Side-chain replacements in an antibody Fv against an AlpA family phage regulatory protein

The target was a bacterial AlpA family phage regulatory protein, possibly a single domain of it.

Target sequence: MNHQNTNQANSRRLYRINQVLEVIPVSKTTWWNGVRDGRFPKPLRNGRMTFWKSEDIESFIDTLNPADLSKLEANSK

Starting Fv: VH: QVQLQQPGAELVKPGASVKLSCKASGYNDPTSKSHWVKQRPGHGLEWIGEILPIIDEINYNEKIQKKATLTADKSSSTAFMQLSSLTSEDSAVYYCARAKDDGPIDVWGAGTTVTVSS VL: DILLTQSPAILSVSPGERVSFSCRASQSVSNNLHWYQQRTNGSPRLLIKYASTLESGIPSRFSGSGSGTDFTLSINSVESEDIANYYCQQNLQYPLTFGSGTKLEIK

Folding the sequences together gives this model.
């Protein structure tokens, strides 16, 4: 019944672009190119404000592995 | 810092179209949005629309009768606005401007004065 | 559309006086309210962003306050170079909208 514990990994929240870039340390240009090319999660829009769900960012990170970080590179197609 | 260069004046006939240019010089952030703002004499500022060139995302002021078409050429750092079916009500100064991300407009061009006259 | 109502339309003050500009939004814009100065024959210039944050390069005599629907721009000691029109602008929702403006005159 008490859900007041600090949630380090599973707290759902919305990120703005600068918060995304703190978690996924690429340039803003690289991030938007990846969104355009379908390599990075699509944003949510609320009016003019742009957000990403933390779960989508975490799911994206889970698709990465140490041997292949090609999703973080500038578009290859 | 970026600077935005616009032609000073355009004289056009009613019913014609005009394509206004806005060239960025100096340091140009490719993730900045380009905005267009209209100012008629004796009127305030009216937002026309914005374009985010890196993803080709465009948002228009819905109350403007789809008068404007926004495009951008990333390779030349130039934004464009085409105004169609011009009337005397389109005579105005048209500013191009820039904003970072979802933030406020922080850089303005000097504006292009469009005069629609026979 | 979010309507921004500025009052008064004209402020006339003496040099060195404090002046305040009012902007009221038809619905909450949180802190997404920005202030611009436009001198005669000039382009708009950003003064205050996010209701109260002074833009780099703007003199400290300018300040902003408010949140939600009621916003104020202040100049604590007006100088002759401050003769201009002043506009508030919201960028929370499409379409972005400007207030009708307040003209500052020095008497």

The site combined helical residues (Ile17, Lys28, Thr29, Trp32, Asn33, Arg36), strand residues (Arg45, Asn46, Met49, Thr50) and loop residues (Arg16, Gly47, Arg48). Below, HC and LC mark the antibody's heavy and light chains, each numbered sequentially, and unprefixed residues are the target's. All structures and binding changes came from a computer model, not from measurement. Each mutant was built on and compared with the incumbent, the best design so far.

LC Leu92 to Ile was predicted to be tolerated, and the starting design remained the incumbent. This CDR-L3 residue kept its backbone hydrogen bond to Arg48, which needs no particular side chain. It stopped packing against Met49, at no evident cost.

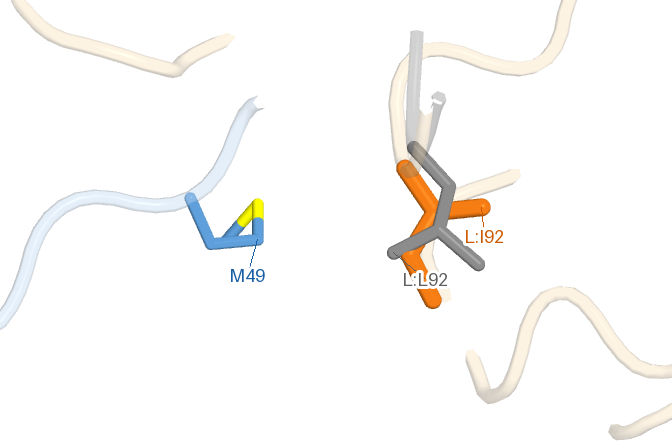
LC Leu92 to Ile beside Met49, with the old side chain gray, the new one orange and the target blue. Here and below, any dashes link polar atoms that lie close in one sampled model; the discussion ignores those that don't recur across predictions.

LC Asn91 to Asp with LC Leu96 to Arg was disfavored by the calculation. Both original CDR-L3 residues had lain against Arg48. An acid might suit that neighbor and another arginine might repel it, but the mutant had no reliable pose in which to check either idea.

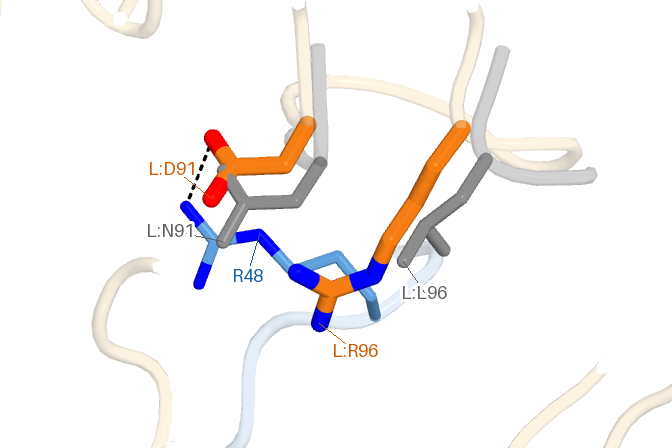
LC Asn91 to Asp and LC Leu96 to Arg around Arg48.

HC Ile54 to Thr with HC Asp102 to Asn gave a predicted loss. In CDR-H2, HC Ile54 had packed against Thr29, Trp32 and Asn33, with its backbone hydrogen-bonded to Arg36. In CDR-H3, HC Asp102 had formed a salt bridge with Arg16, touched Met49 and hydrogen-bonded to Arg48 and Thr50. The replacements removed nonpolar surface and a negative charge respectively, and the complex could not be placed with confidence.

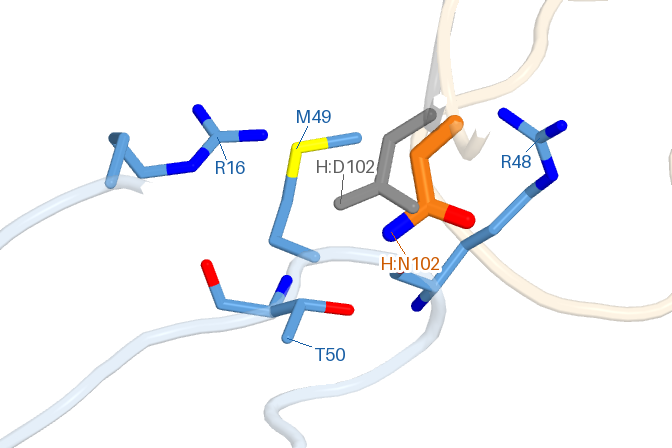
HC Asp102 to Asn, laid onto the earlier pose, with Arg16, Arg48, Met49 and Thr50.

LC Leu96 to Arg alone was predicted to bind more weakly. No dependable pose emerged, but this replacement was evidently enough for a loss without LC Asp91. A positive charge where leucine had supported Arg48 was the likely problem.

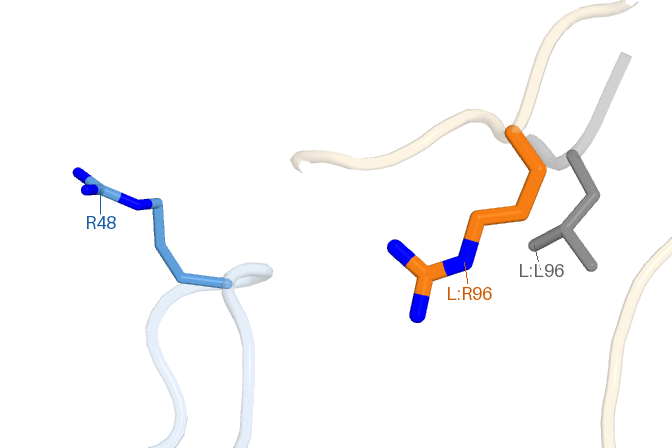
LC Leu96 to Arg next to Arg48.

HC Asp101 to Ser with LC Leu92 to Arg was much less likely to bind, by the model. Serine could not reproduce the aspartate's salt bridge to Lys28, and arginine added positive charge near Arg48. Either could have hurt, and the new contacts were unresolved.

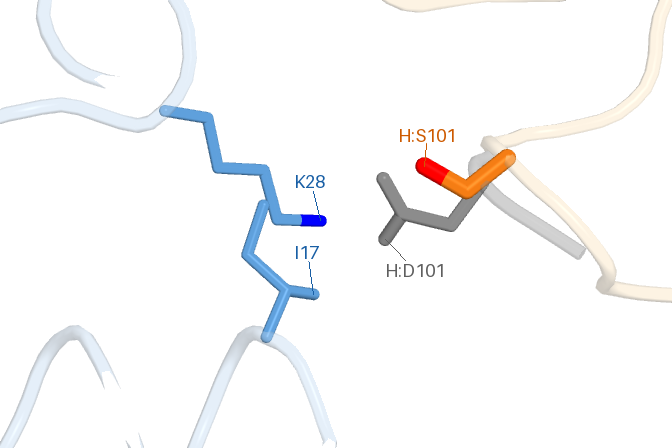
HC Asp101 to Ser with Ile17 and Lys28.

HC Gly103 to Ala was predicted to be damaging. The glycine had only grazed Arg48, and the mutant's pose was uncertain, so contacts did not explain this. CDR-H3 may have needed glycine's backbone freedom or its small size.

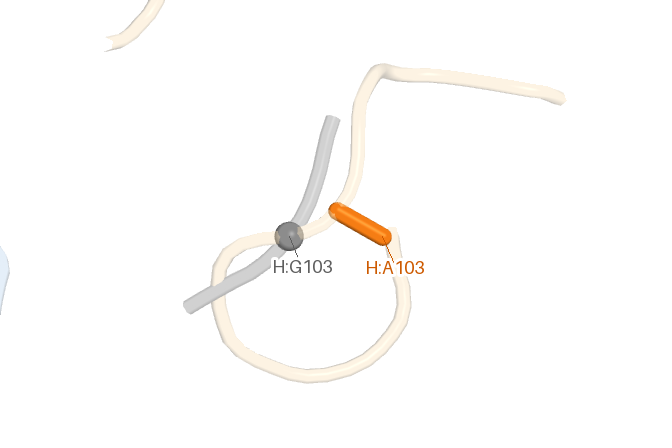
HC Gly103 to Ala, with no target residue near enough to draw.

HC Asp102 to Leu with LC Leu92 to Tyr produced a large predicted loss and no trustworthy pose. Leucine could make neither the salt bridge to Arg16 nor a side-chain hydrogen bond to Thr50, while tyrosine may have crowded Met49. Their effects could not be separated.

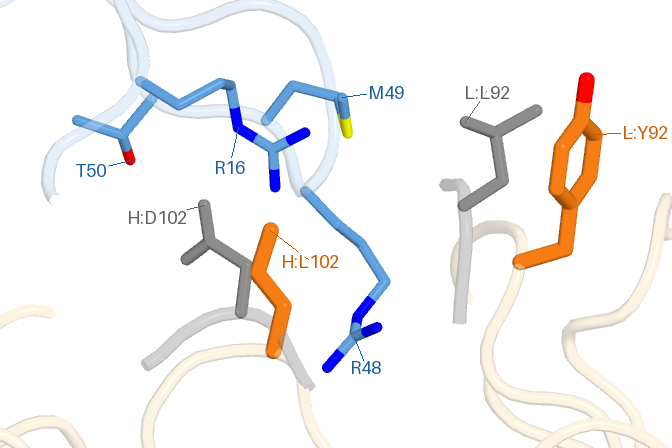
HC Asp102 to Leu and LC Leu92 to Tyr with Arg16, Arg48, Met49 and Thr50.

HC Thr31 to Arg with HC Asp102 to Glu was strongly disfavored by the calculation. The CDR-H1 threonine had nestled against Lys28, Thr29 and Trp32, where a long cation seemed a poor fit. Glutamate kept the aspartate's charge but may have reached too far for its hydrogen bonds. Without a settled pose, both explanations remained guesses.

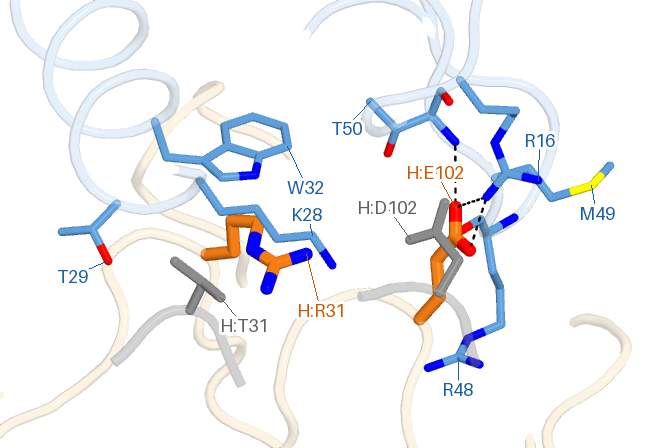
HC Thr31 to Arg and HC Asp102 to Glu with Arg16, Lys28, Thr29, Trp32 and Arg48 to Thr50.

HC Ile54 to Thr alone was predicted to bind far more weakly, and its position on the target was unclear. Threonine is branched like isoleucine but smaller and polar, which suggested that nonpolar packing against the Trp32 helix mattered. The loss exceeded that of the earlier pairing with HC Asn102, for reasons the contacts did not reveal.

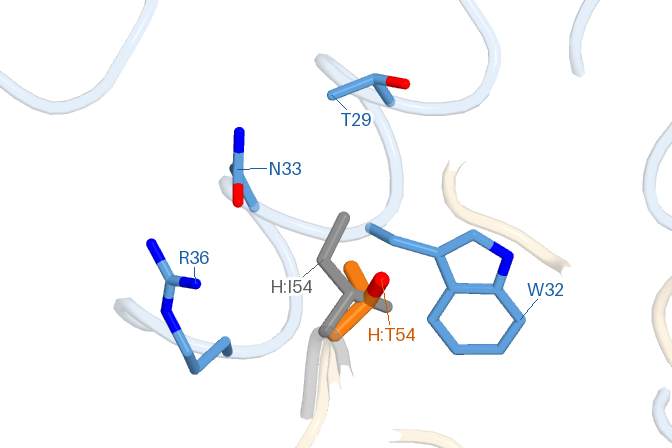
HC Ile54 to Thr, laid onto the earlier pose, with Thr29, Trp32, Asn33 and Arg36.

HC Thr31 to Asp left predicted binding about the same and was not kept. Aspartate still touched Lys28 and Trp32 and gained a salt bridge to Lys28, but lost Thr29. LC Asn91 picked up a backbone hydrogen bond to Arg48, while HC Ile54 lost its contact with Thr29 and its bond to Arg36. The gains and losses apparently cancelled.

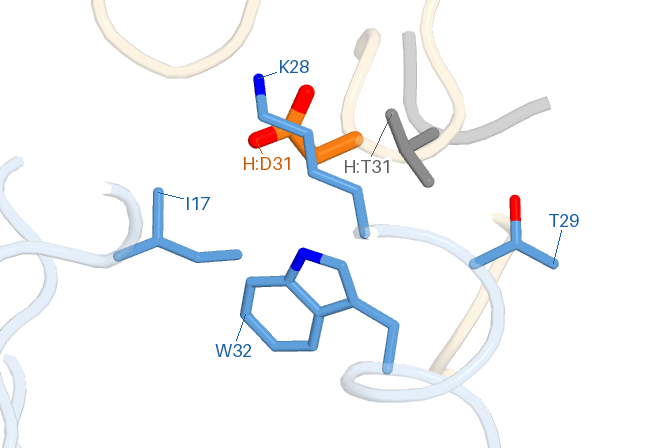
HC Thr31 to Asp with Ile17, Lys28, Thr29 and Trp32.

HC Ile54 to Gln with LC Asn91 to Gln was predicted to be very damaging. The model found no convincing arrangement. Another polar residue at HC 54 fitted the earlier threonine result, although the longer LC side chain beside Arg48 could also have contributed.

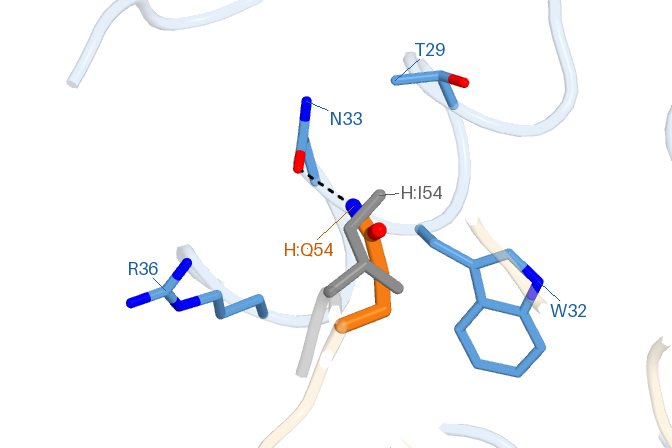
HC Ile54 to Gln with Thr29, Trp32, Asn33 and Arg36.

HC Leu52 to Phe was predicted to bind more tightly and became the incumbent. Leucine had made no consistent contact, whereas phenylalanine packed against Trp32. The larger aromatic side chain probably filled unused space beside the indole ring. The gain came even though framework HC Lys74 now sat near the like-charged Arg36.

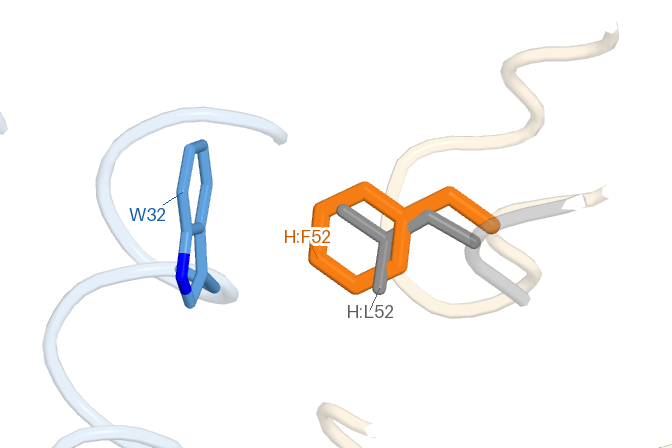
HC Leu52 to Phe beside Trp32.

HC Lys33 to Glu with HC Phe52 to Met brought a large predicted loss. The lysine had sat close to the positive Arg48, and glutamate formed salt bridges with both Arg45 and Arg48. Methionine still touched Trp32. However, HC Thr31 lost Lys28 and Thr29, and HC His35 lost a hydrogen bond to Arg48. Those shifts or the missing aromatic ring may have outweighed the better charge pairing, but neither replacement was tested alone.

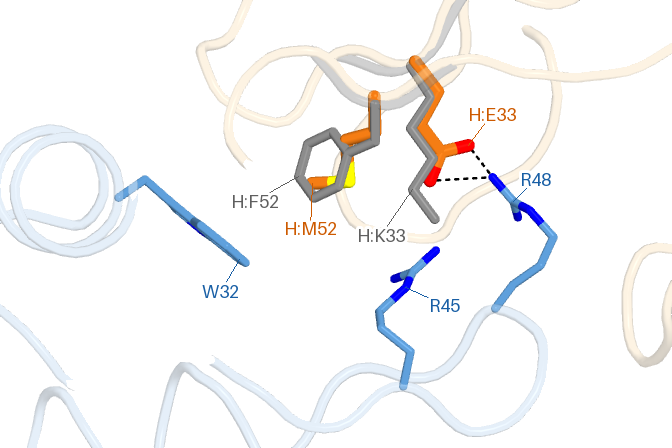
HC Lys33 to Glu and HC Phe52 to Met with Trp32, Arg45 and Arg48, the old binder laid onto the new pose.

HC Ala99 to Ser with LC Leu92 to Ile was favored by the calculation, and both joined HC Phe52 in the incumbent. Alanine had made no lasting contact, while serine hydrogen-bonded to Arg48 and the bond from HC His35 disappeared. LC Ile92 retained leucine's contacts with Arg48 and Met49. Its earlier neutral result hinted that serine drove the gain, though serine was never isolated.

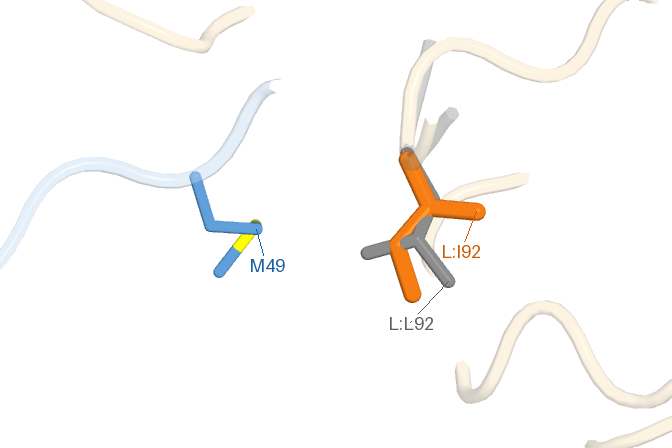
LC Leu92 to Ile beside Met49.

HC Glu50 to Thr with LC Tyr94 to Asp was less likely to bind, by the model. The salt bridge to Arg48 moved from HC Glu50 to LC Asp94, and threonine supplied a hydrogen bond. But the tyrosine's packing against Gly47 vanished, as did hydrogen bonds to Arg48 from HC Ser99 and the backbones of HC Asp101 and HC Asp102. Relocating the acid seemed to disturb the network holding that arginine.

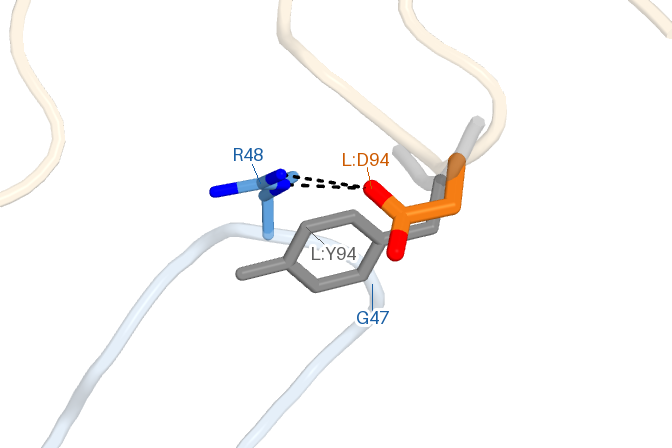
LC Tyr94 to Asp with Gly47 and Arg48.

HC Ile54 to Phe with HC Asp101 to Phe was predicted to bind much more weakly. HC Phe54 still packed along the helix but lacked the backbone bond to Arg36. HC Phe101 met Trp32 and Thr50, giving up the Lys28 salt bridge, and CDR-H1 lost touch with Thr29. The added bulk may have displaced existing contacts, with the blame unassigned between the rings.

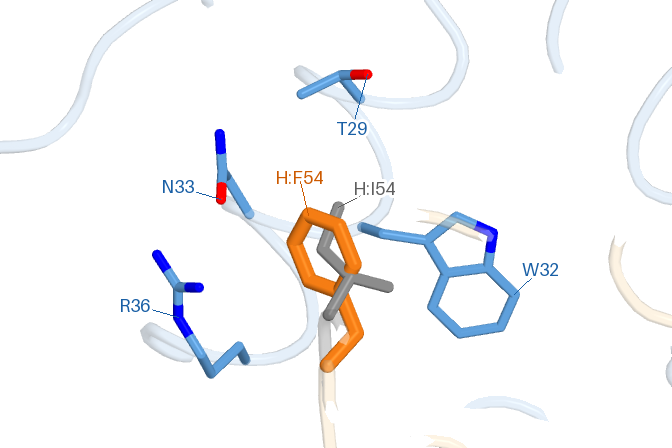
HC Ile54 to Phe with Thr29, Trp32, Asn33 and Arg36.

The best design overall carried HC Leu52 to Phe, HC Ala99 to Ser and LC Leu92 to Ile. It was predicted to bind far more tightly than the start, with a moderately confident interface.

Final Fv: VH: QVQLQQPGAELVKPGASVKLSCKASGYNDPTSKSHWVKQRPGHGLEWIGEIFPIIDEINYNEKIQKKATLTADKSSSTAFMQLSSLTSEDSAVYYCARSKDDGPIDVWGAGTTVTVSS VL: DILLTQSPAILSVSPGERVSFSCRASQSVSNNLHWYQQRTNGSPRLLIKYASTLESGIPSRFSGSGSGTDFTLSINSVESEDIANYYCQQNIQYPLTFGSGTKLEIK

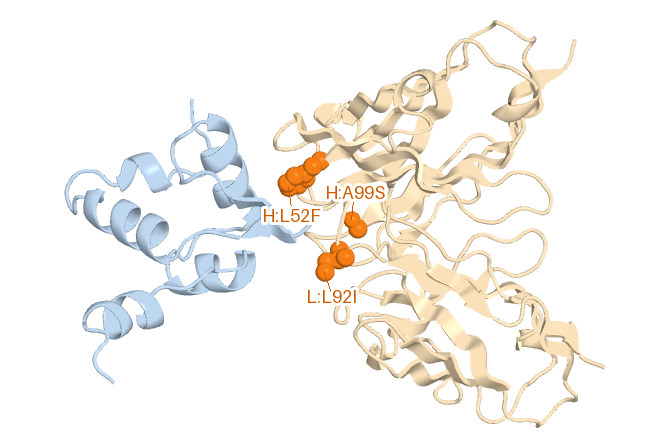
The final complex, target pale blue and binder pale orange, with changed side chains as orange spheres.

Overall, the predictions favored nonpolar packing around Trp32, with phenylalanine at HC 52 and isoleucine at HC 54, alongside HC Ile55 and a small residue at HC 31. Around Arg48, they favored HC Glu50 and HC Ser99 as polar partners, LC Tyr94 and LC Leu96 as packing surfaces, and a backbone bond from leucine or isoleucine at LC 92. The preferred CDR-H3 kept HC Asp101 for Lys28, HC Asp102 for Arg16 and Thr50, and HC Gly103, although the aspartates were only replaced in pairs with other positions. By these calculations, the things to avoid were polar residues at HC 54, new positive charge near Arg48, and extra salt bridges or bulk that came at the expense of existing contacts.